# A nanobody against an acidic face of ferroxidase

A lone tryptophan stands out at this site on ferroxidase, a helical surface otherwise dominated by glutamates and aspartates. The binder is a nanobody, and each mutant below carries one or more swaps made on the current lead, the best design up to that point. All structures and binding effects here come from computation, and none has been measured.

Target sequence: MIPLATREEIIRVLNDDLKGEIEAILTYVKHFAVIKECEISRETEEISLDEMRHVEWLASAVVDLGGEPAIDHMPLNFGGNTVQDMLRRDVELEKGAVKQYEEHIFAIDDPKLKKLLTKIKFEEEEHLSDFSEMLEEIS

Starting nanobody: QVQLVESGGALVQPGGSLRLSCAASGFDVSNHKMRWYRQAPGKEREWVAGMRGYSGRTSYEDSVKGRFTISRDDARNTVYLQMNSLKPEDTAVYYCNVWYGTKYWGQGTQVTVSS

Modelled complex:
């Protein structure tokens, strides 16, 4: 990603991150509600609460820049009907999130925003590990 | 290689307190979710508490909430479980656990709460 030059470009990028977080929340809420395996459901719920915190942080950052927070989401894909299919989708979401945050951290020249996005990326790496391990356990 | 070693289990009276330790090697506890489980005789192993690696956020099973506190010392790479107001139903072998490619368990430490 090419470094961003304007405040409006940074707001757009943060709003893309915000939409990805809301997509993850909606996906994980559906998954933890239907998954019968108690530990997988509990872990998925905990992860969804982390994503809610990320929404709060990103929305605040957008407002601080004078932007309008995009309370919206990327296209929803819940995976298939098996726990394996749902966890595969969750792994895909987290992999995509880690990659997107890496690109945005590189592109944004503001030290405070880099620090925020780096904090979020580390949490997404933990989520990726959690979903990957759950998927490996049941495969 | 990943290794987890629990210690601190003992015989205590009801209402007593005990602190368990889980010394970890082969990974950083500050980067991985650490969990405590327990297993009473004849029962399935049950989750007790967890602590996120990066954020440090904690969670607890309902029956221990307010009595048990999970914490860690990153410099010593050690996770703790402070157990207060112990009850006979807390009697179990306590295990720490990490998911690091696969599940790793310690050998466990026995906690017995009895008069």
């Amino acid at each position: 990603m090419i470094p961003l030059a304007t405040r409006e470009e940074i707001i757009r990028v943060l709003n893309d991150d915000l939409k990805g977080e809301i997509e993850a929340i909606l996906t994980y809420v559906k998954h933890f509600a239907v998954i019968k395996e108690c530990e997988i459901s509990r872990e998925t719920e905990e992860i969804s609460l982390d994503e809610m915190r990320h929404v709060e942080w990103l929305a605040s950052a957008v407002v601080d820049l004078g932007g309008e927070p995009a309370i919206d989401h990327m296209p929803l894909n819940f995976g298939g009907n098996t726990v394996q299919d749902m966890l595969r989708r969750d792994v895909e979401l987290e992999k995509g999130a880690v990659k997107q945050y890496e690109e945005h951290i590189f592109a944004i020249d503001d030290p405070k925003l880099k620090k925020l996005l780096t904090k979020i990326k580390f949490e997404e790496e933990e989520h990726l590990s959690d979903f990957s391990e759950m998927l490996e356990e049941i495969s | 290689q990943v290794q987890l070693v629990e210690s601190g289990g003992a015989l205590v009276q009801p209402g007593g307190s005990l602190r368990l330790s889980c010394a970890a090697s082969g990974f950083d506890v500050s980067n991985h979710k650490m969990r405590w489980y327990r297993q009473a005789p004849g029962k399935e192993r049950e989750w007790v508490a967890g602590m996120r690696g990066y954020s440090g956020r904690t969670s607890y099973e309902d029956s221990v909430k307010g009595r048990f506190t999970i914490s860690r010392d990153d410099a010593r790479n050690t996770v703790y479980l402070q157990m207060n107001s112990l009850k006979p139903e807390d009697t179990a072998v306590y295990y720490c656990n990490v998911w690091y490619g696969t599940k790793y368990w310690g050998q466990g430490t026995q906690v017995t709460v009895s008069s």

Residues are numbered sequentially along each chain, without an antibody numbering scheme. The starting design is the first lead.

## 1. Binder positions 33, 35 and 53

This mutant changes lysine 33 to tyrosine and arginine 35 to phenylalanine in CDR1, and glycine 53 to threonine in CDR2. The likely effect is that binding gets much weaker.

In the lead, Lys33 forms salt bridges with the target's Glu43 and Glu46, Arg35 pairs with that same Glu43, and the backbone of Gly53 hydrogen-bonds to the target's Glu126. The mutant has no reliable docked position. Removing positive charge opposite an acidic surface is a plausible cause, though threonine could also crowd the backbone contact.

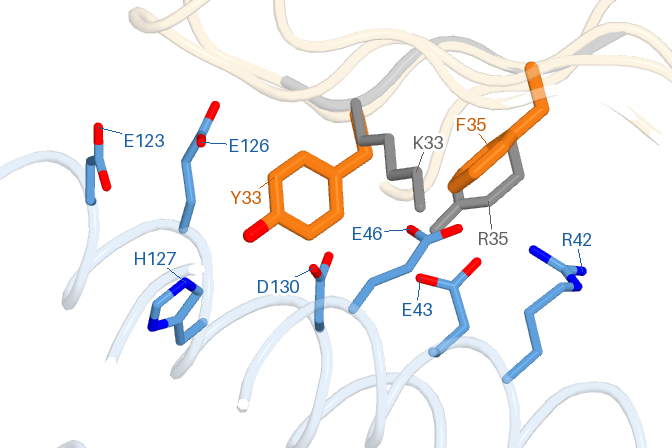
Lysine 33 to tyrosine and arginine 35 to phenylalanine, overlaid on the earlier pose near the target's Arg42, Glu43 and Glu46, with old side chains gray, new ones orange and target residues blue. Each close-up shows one of several predicted models, with close polar atoms joined by dashes; the text goes by what most predictions agree on, which may be fewer bonds.

## 2. Binder positions 28, 99 and 100

What is modeled here is aspartate 28 to threonine in CDR1, with tryptophan 99 to tyrosine and tyrosine 100 to glutamate in CDR3, and it appears to leave binding about the same.

Position 28 has no stable contact either way, and position 100 loses only a grazing touch on the target's Glu133. Trp99 lies against the target's Glu133 and Met134, while Tyr99 keeps the former and hydrogen-bonds to the target's Glu136. One aromatic ring seems able to stand in for the other. The lead is unchanged.

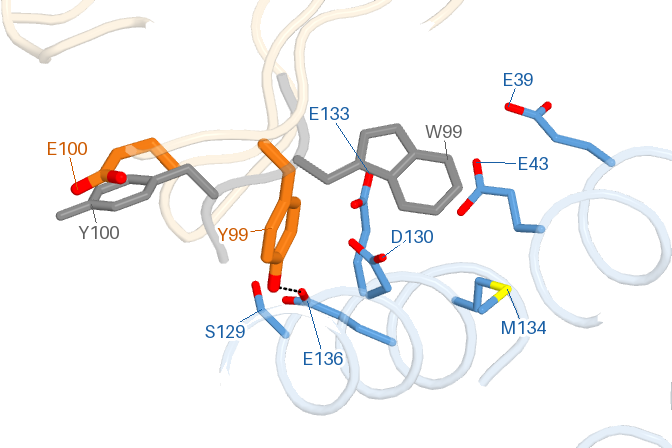
Tryptophan 99 to tyrosine and tyrosine 100 to glutamate, with the target's Glu133, Met134 and Glu136.

## 3. Binder position 54

Predicted affinity after changing tyrosine 54 to asparagine in CDR2 stands below that of the current lead.

Tyr54 rests against the target's Lys119, Phe122, Glu123 and Glu126. Asn54 preserves the backbone hydrogen bond to that Glu126 but none of the packing. A small amide probably cannot cover the phenyl ring and neighboring side-chain stems as tyrosine does, and the tyrosine stays.

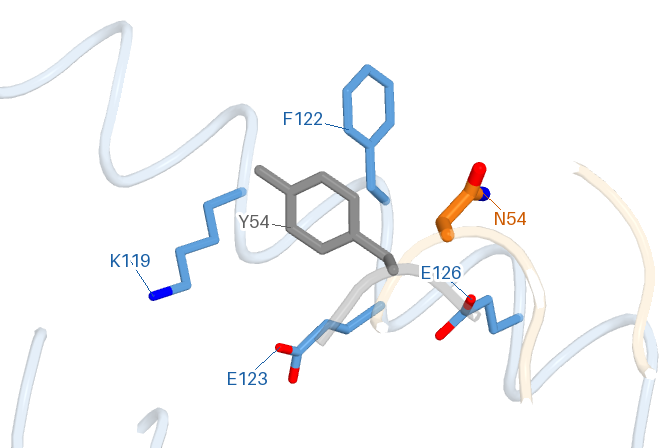
Tyrosine 54 to asparagine, with the target's Lys119, Phe122, Glu123 and Glu126.

## 4. Binder positions 100 and 103

As far as predicted binding goes, changing tyrosine 100 to isoleucine and lysine 103 to arginine in CDR3 is beneficial.

Lys103 pairs with the target's Glu39 and leans on its Glu137. Arg103 instead lies along the target's Glu133 and Glu137 and forms salt bridges with both, an arrangement that suits its broad guanidinium group. Ile100 makes no lasting contact, while the binder's Ser55 now touches the target's Glu123. Arginine is the more visible explanation, but the swaps are not separated. Both enter the new lead.

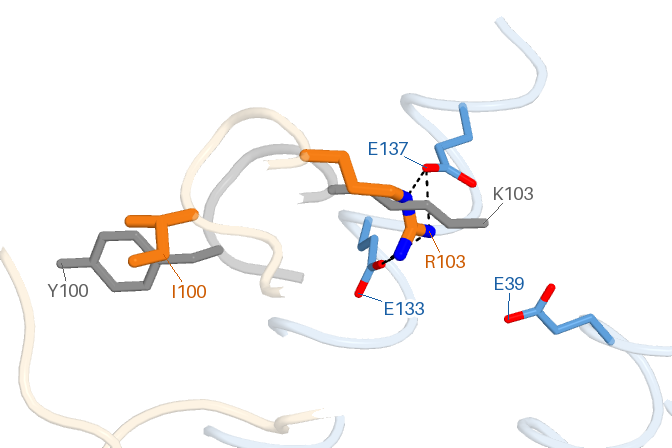
Lysine 103 to arginine and tyrosine 100 to isoleucine, with the target's Glu39, Glu133 and Glu137.

## 5. Binder positions 31, 55 and 99

For the mutant with asparagine 31 to tyrosine in CDR1, serine 55 to threonine in CDR2 and tryptophan 99 to tyrosine in CDR3, predicted affinity rises.

Asn31 has no regular partner, whereas Tyr31 reaches the target's Phe122. Thr55 gives up serine's hydrogen bonding to the target's Glu126, bonds to its Glu123 instead, and extends the packing to its Lys119. Tyr99 keeps tryptophan's contact with the target's Glu133 and adds packing on its Ser129 and a hydrogen bond to its Glu136. The binder's Arg52 also gains a salt bridge to the target's Glu126. Any of these could contribute, and all three swaps are carried forward.

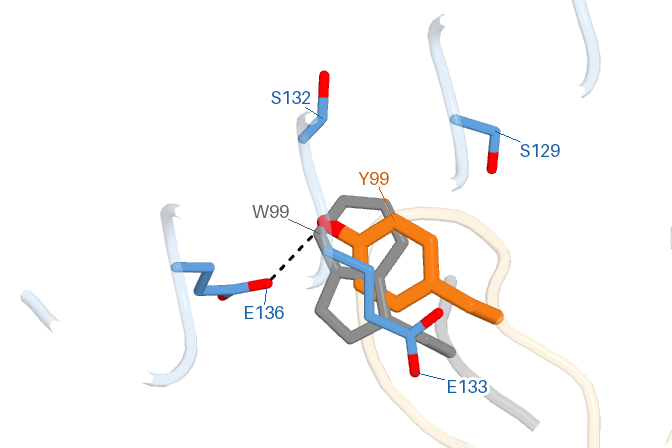
Tryptophan 99 to tyrosine, with the target's Ser129, Ser132, Glu133 and Glu136.

## 6. Binder position 99

In the model, tyrosine 99 to glutamine renders the binder far less sticky toward the target.

Tyr99 covers the target's Ser129 and Glu133 and offers its hydroxyl to the target's Glu136. With glutamine, the complex has no dependable pose. Glutamine can donate hydrogen bonds too, so the ring's shape and reach probably matter. The lead keeps Tyr99.

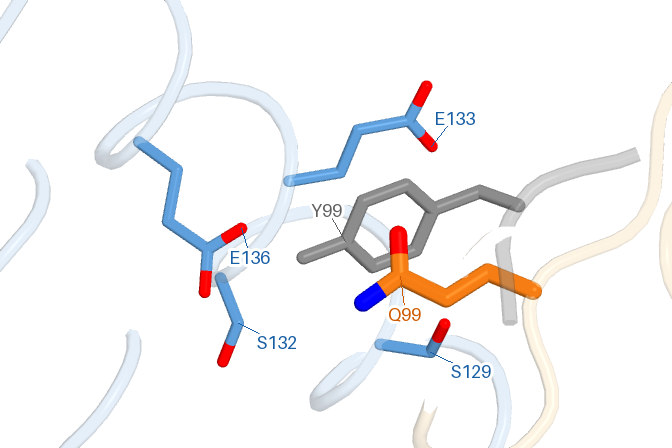
Tyrosine 99 to glutamine, with the target's Ser129, Ser132, Glu133 and Glu136.

## 7. Binder positions 31, 35 and 54

The likely effect of tyrosine 31 to leucine, arginine 35 to lysine and tyrosine 54 to histidine is that binding gets weaker.

Leu31 loses the target's Phe122 and only brushes its Glu126. In the current lead, Arg35 spans the target's Glu43, Asp130 and Glu133, but Lys35 holds only the last of these. His54 still meets the target's Phe122 and Glu126 while losing its Lys119. Each replacement seems to have less reach, so the cost cannot be assigned to one. None is kept.

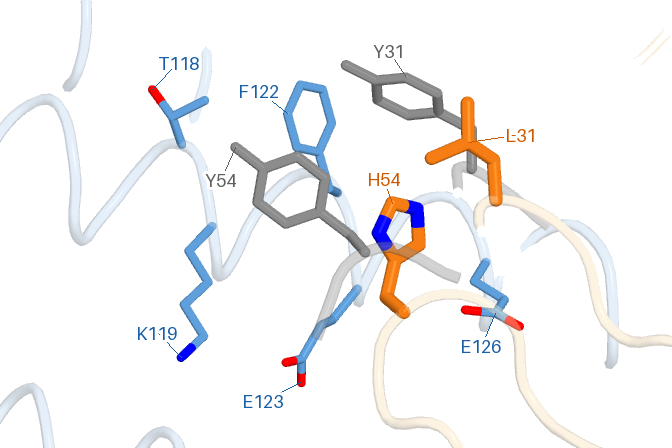
Tyrosine 54 to histidine and tyrosine 31 to leucine, with the target's Lys119, Phe122 and Glu126.

## 8. Binder positions 59, 99 and 101

This mutant combines serine 59 to arginine in CDR2 with tyrosine 99 to histidine and glycine 101 to proline in CDR3, and it appears in the model to impair binding severely.

The lead's Ser59 hydrogen-bonds to the target's Glu46, Tyr99 bonds to its Glu136, and Gly101 just grazes that same glutamate. No trustworthy pose emerges for the mutant. Arginine may be too bulky, histidine too short, or proline too restrictive for the loop. The lead stands.

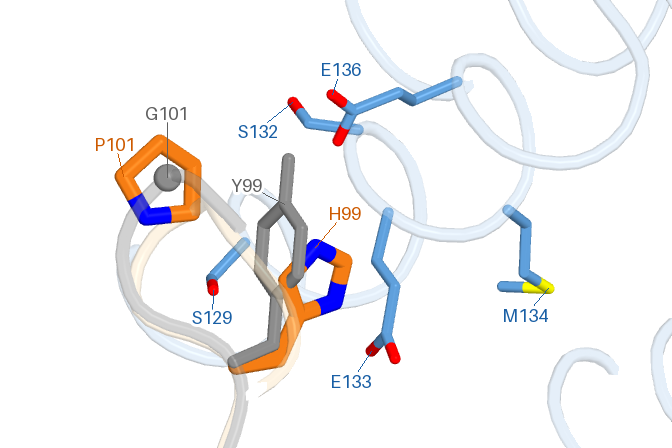
Tyrosine 99 to histidine and glycine 101 to proline, overlaid on the earlier pose near the target's Ser129, Glu133 and Glu136.

## 9. Binder positions 31, 52 and 101

Computed affinity after tyrosine 31 to lysine, arginine 52 to phenylalanine and glycine 101 to aspartate stands far below that of the current lead.

Arg52, in CDR2, forms salt bridges with the target's Asp50, Glu126 and Asp130. Phe52 merely rests on that Glu126. Lys31 loses the target's Phe122, and Asp101 brings negative charge toward an acidic face without finding a partner. Losing the arginine's network probably matters, although it is not tested alone. The swaps are dropped.

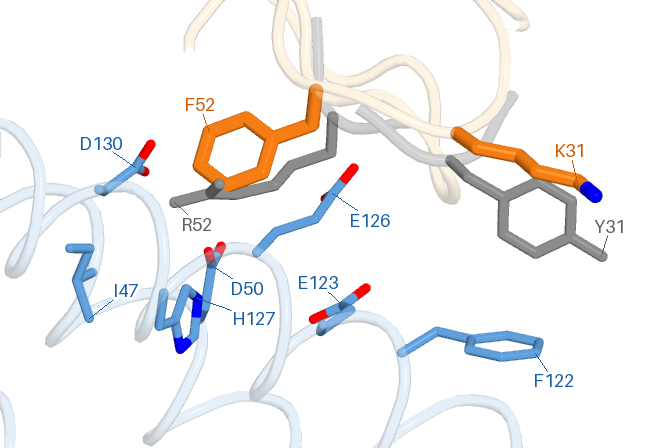
Arginine 52 to phenylalanine and tyrosine 31 to lysine, with the target's Asp50, Phe122, Glu126 and Asp130.

## 10. Binder position 99

For predicted binding, tyrosine 99 to methionine is strongly detrimental.

Tyrosine's contacts with the target's Ser129, Glu133 and Glu136 give way to a complex that cannot be placed with confidence. Methionine is hydrophobic but flexible, and like glutamine it lacks a ring. Since tryptophan is tolerated here, a broad, rigid face appears more useful than hydrophobicity alone. Tyr99 remains.

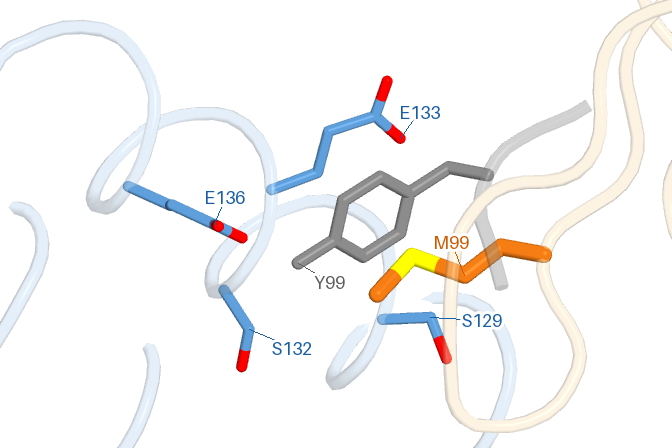
Tyrosine 99 to methionine, with the target's Ser129, Ser132, Glu133 and Glu136.

## 11. Binder positions 54 and 99

With tyrosine 54 to serine and tyrosine 99 to leucine, predicted affinity falls sharply.

The lead sets Tyr54 against the target's Lys119 and Phe122, and Tyr99 against its Ser129 and Glu133. Without these rings, the mutant has no convincing pose. This agrees with the single swaps at both positions, though it does not show how the loss divides between them. The lead is retained.

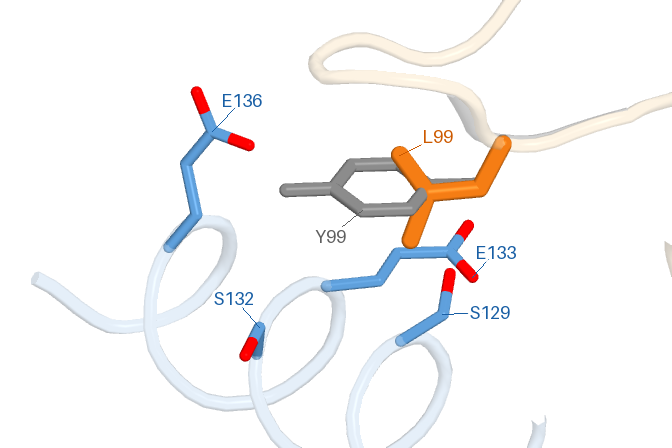
Tyrosine 99 to leucine, overlaid on the earlier pose near the target's Ser129, Glu133 and Glu136.

## 12. Binder position 57

In the model, arginine 57 to tyrosine in CDR2 makes the binder stickier toward the target.

The binder's Arg57 forms salt bridges with the target's Glu46 and Asp50, but it also presses against the like-charged Arg53 of the target. Tyr57 gives up the bridges, keeps the packing on that arginine and reaches the target's Trp57. Relief of repulsion and the new aromatic contact apparently outweigh the lost ion pairs, even on this acidic face. This mutant becomes the lead.

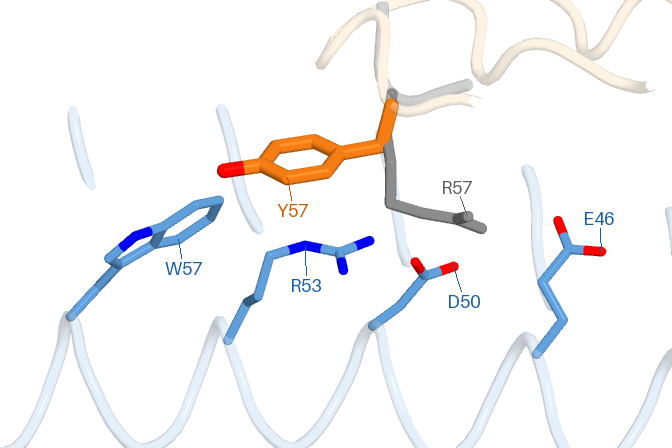
Arginine 57 to tyrosine, with the target's Glu46, Asp50, Arg53 and Trp57.

## 13. Binder positions 52 and 99

The expected effect of arginine 52 to lysine and tyrosine 99 to arginine is weaker binding.

Lys52 pairs with the target's Glu46 and Asp50, abandoning arginine's links to its Glu126 and Asp130. Arg99 still lies on the target's Glu133, but trades the hydrogen bond to its Glu136 for salt bridges with its Glu43 and Asp130. The binder's Lys33 and Arg35 each lose an acidic partner, although Lys33 finds another. The added charge may largely compete for acids already in use. Neither swap is kept.

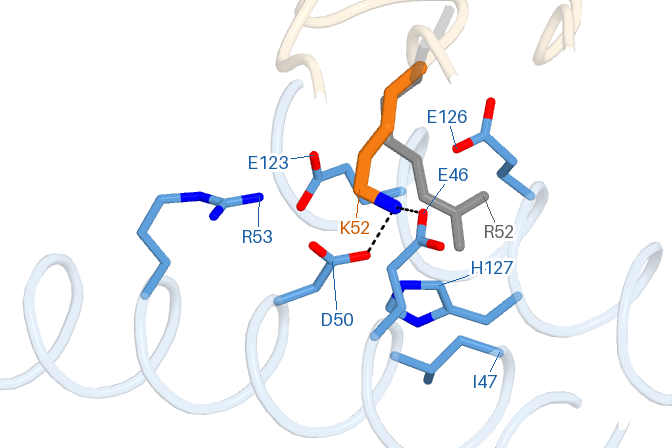
Arginine 52 to lysine, with the target's Glu46, Asp50 and Glu126.

## 14. Binder position 31

What is modeled here is tyrosine 31 to histidine, and it appears to impair binding.

Tyr31 lies against the target's Phe122, while His31 only skims its Glu126. The smaller, more polar ring seems unable to keep the aromatic contact. This single swap supports a real role for Tyr31, which stays in the lead.

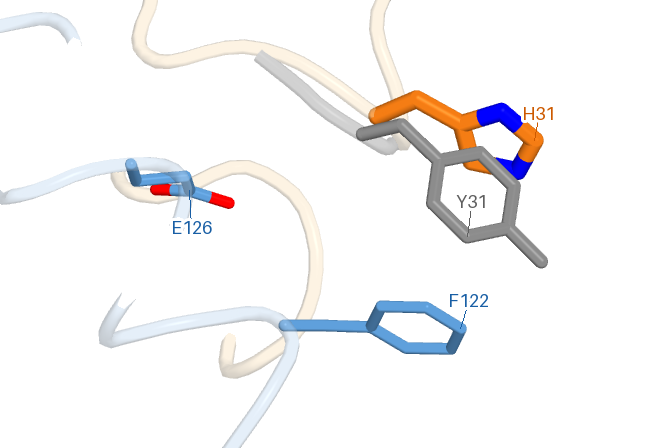
Tyrosine 31 to histidine, with the target's Phe122 and Glu126.

## 15. Binder positions 31, 57 and 103

Predicted affinity after tyrosine 31 to asparagine, tyrosine 57 to arginine and arginine 103 to lysine stands below that of the current lead.

All three restore starting residues. Asn31 loses the target's Phe122. The binder's Arg57 regains a salt bridge to the target's Asp50, but leaves the target's Trp57 and again crowds its Arg53. Lys103 matches arginine's contacts with the target's Glu133 and Glu137, so the missing tyrosines are the likelier cause. The lead does not change.

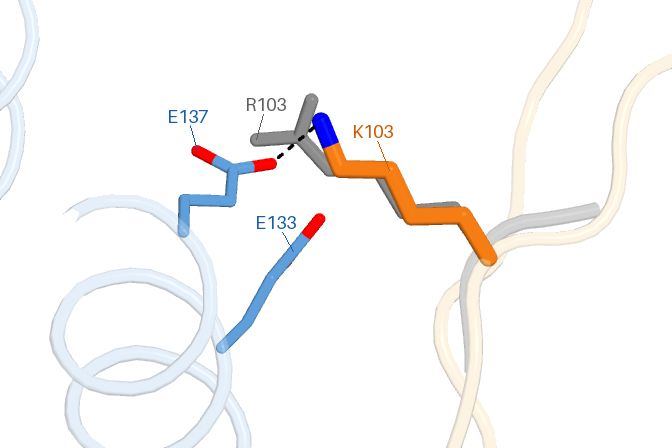
Arginine 103 to lysine, with the target's Glu133 and Glu137.

## 16. Binder positions 55, 59 and 103

As far as modeled binding goes, combining threonine 55 to serine, serine 59 to asparagine and arginine 103 to lysine is highly detrimental.

Ser55 still touches the target's Glu123, but loses the hydrogen bond to it and the packing on its Lys119. Asn59 keeps the hydrogen bond to the target's Glu46. Lys103 keeps its salt bridges but no longer lies along the target's Glu137. The binder's Tyr31 also slips off the target's Phe122. These modest changes do not fully explain so large a drop, and the swaps are discarded.

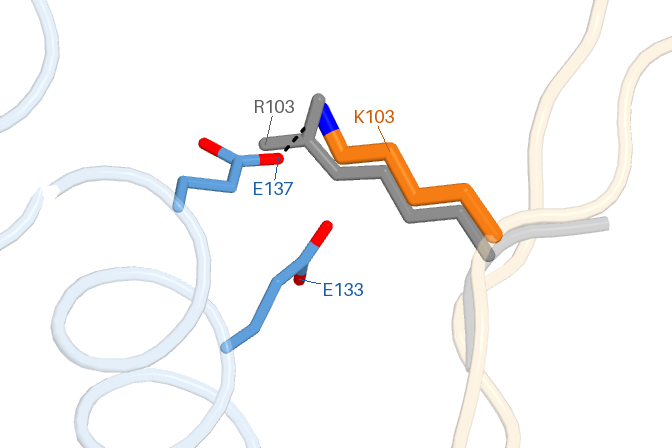
Arginine 103 to lysine, with the target's Glu133 and Glu137.

## What the predictions favor

The best design overall is the lead from mutant 12, which carries Tyr31, Thr55, Tyr57, Tyr99, Ile100 and Arg103. It is predicted to bind far better than the start, and its interface is modeled with confidence.

Final nanobody: QVQLVESGGALVQPGGSLRLSCAASGFDVSYHKMRWYRQAPGKEREWVAGMRGYTGYTSYEDSVKGRFTISRDDARNTVYLQMNSLKPEDTAVYYCNVYIGTRYWGQGTQVTVSS

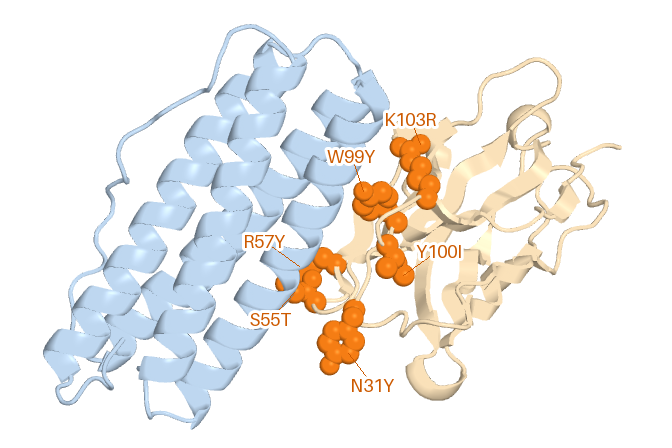
The whole final complex, with the target pale blue, the binder pale orange and side chains that differ from the start as orange spheres.

The predictions favor positive side chains facing the target's acids. The binder's Lys33, Arg35 and Arg52 engage the target's Glu43, Glu46, Asp50, Glu126, Asp130 and Glu133, while the binder's Arg103 holds the target's Glu133 and Glu137. Arginine reaches more partners than lysine at positions 35 and 52, though these swaps were only tested alongside others, and its advantage at 103 is less clear.

Around this charged center, the models favor large aromatic rings, and single swaps support tyrosine at four binder positions. Tyr31 and Tyr54 meet the target's Phe122, Tyr57 meets the target's Arg53 and Trp57, and Tyr99 lies across the target's Ser129 and Glu133 while bonding to its Glu136. The binder's small hydroxyl residues, Thr55 and Ser59, add hydrogen bonds to the target's Glu123 and Glu46.

The predictions argue against shrinking these rings, above all against flexible, uncharged replacements at binder position 99. They also disfavor replacing the central basic residues with aromatics, and placing positive charge beside the target's Arg53.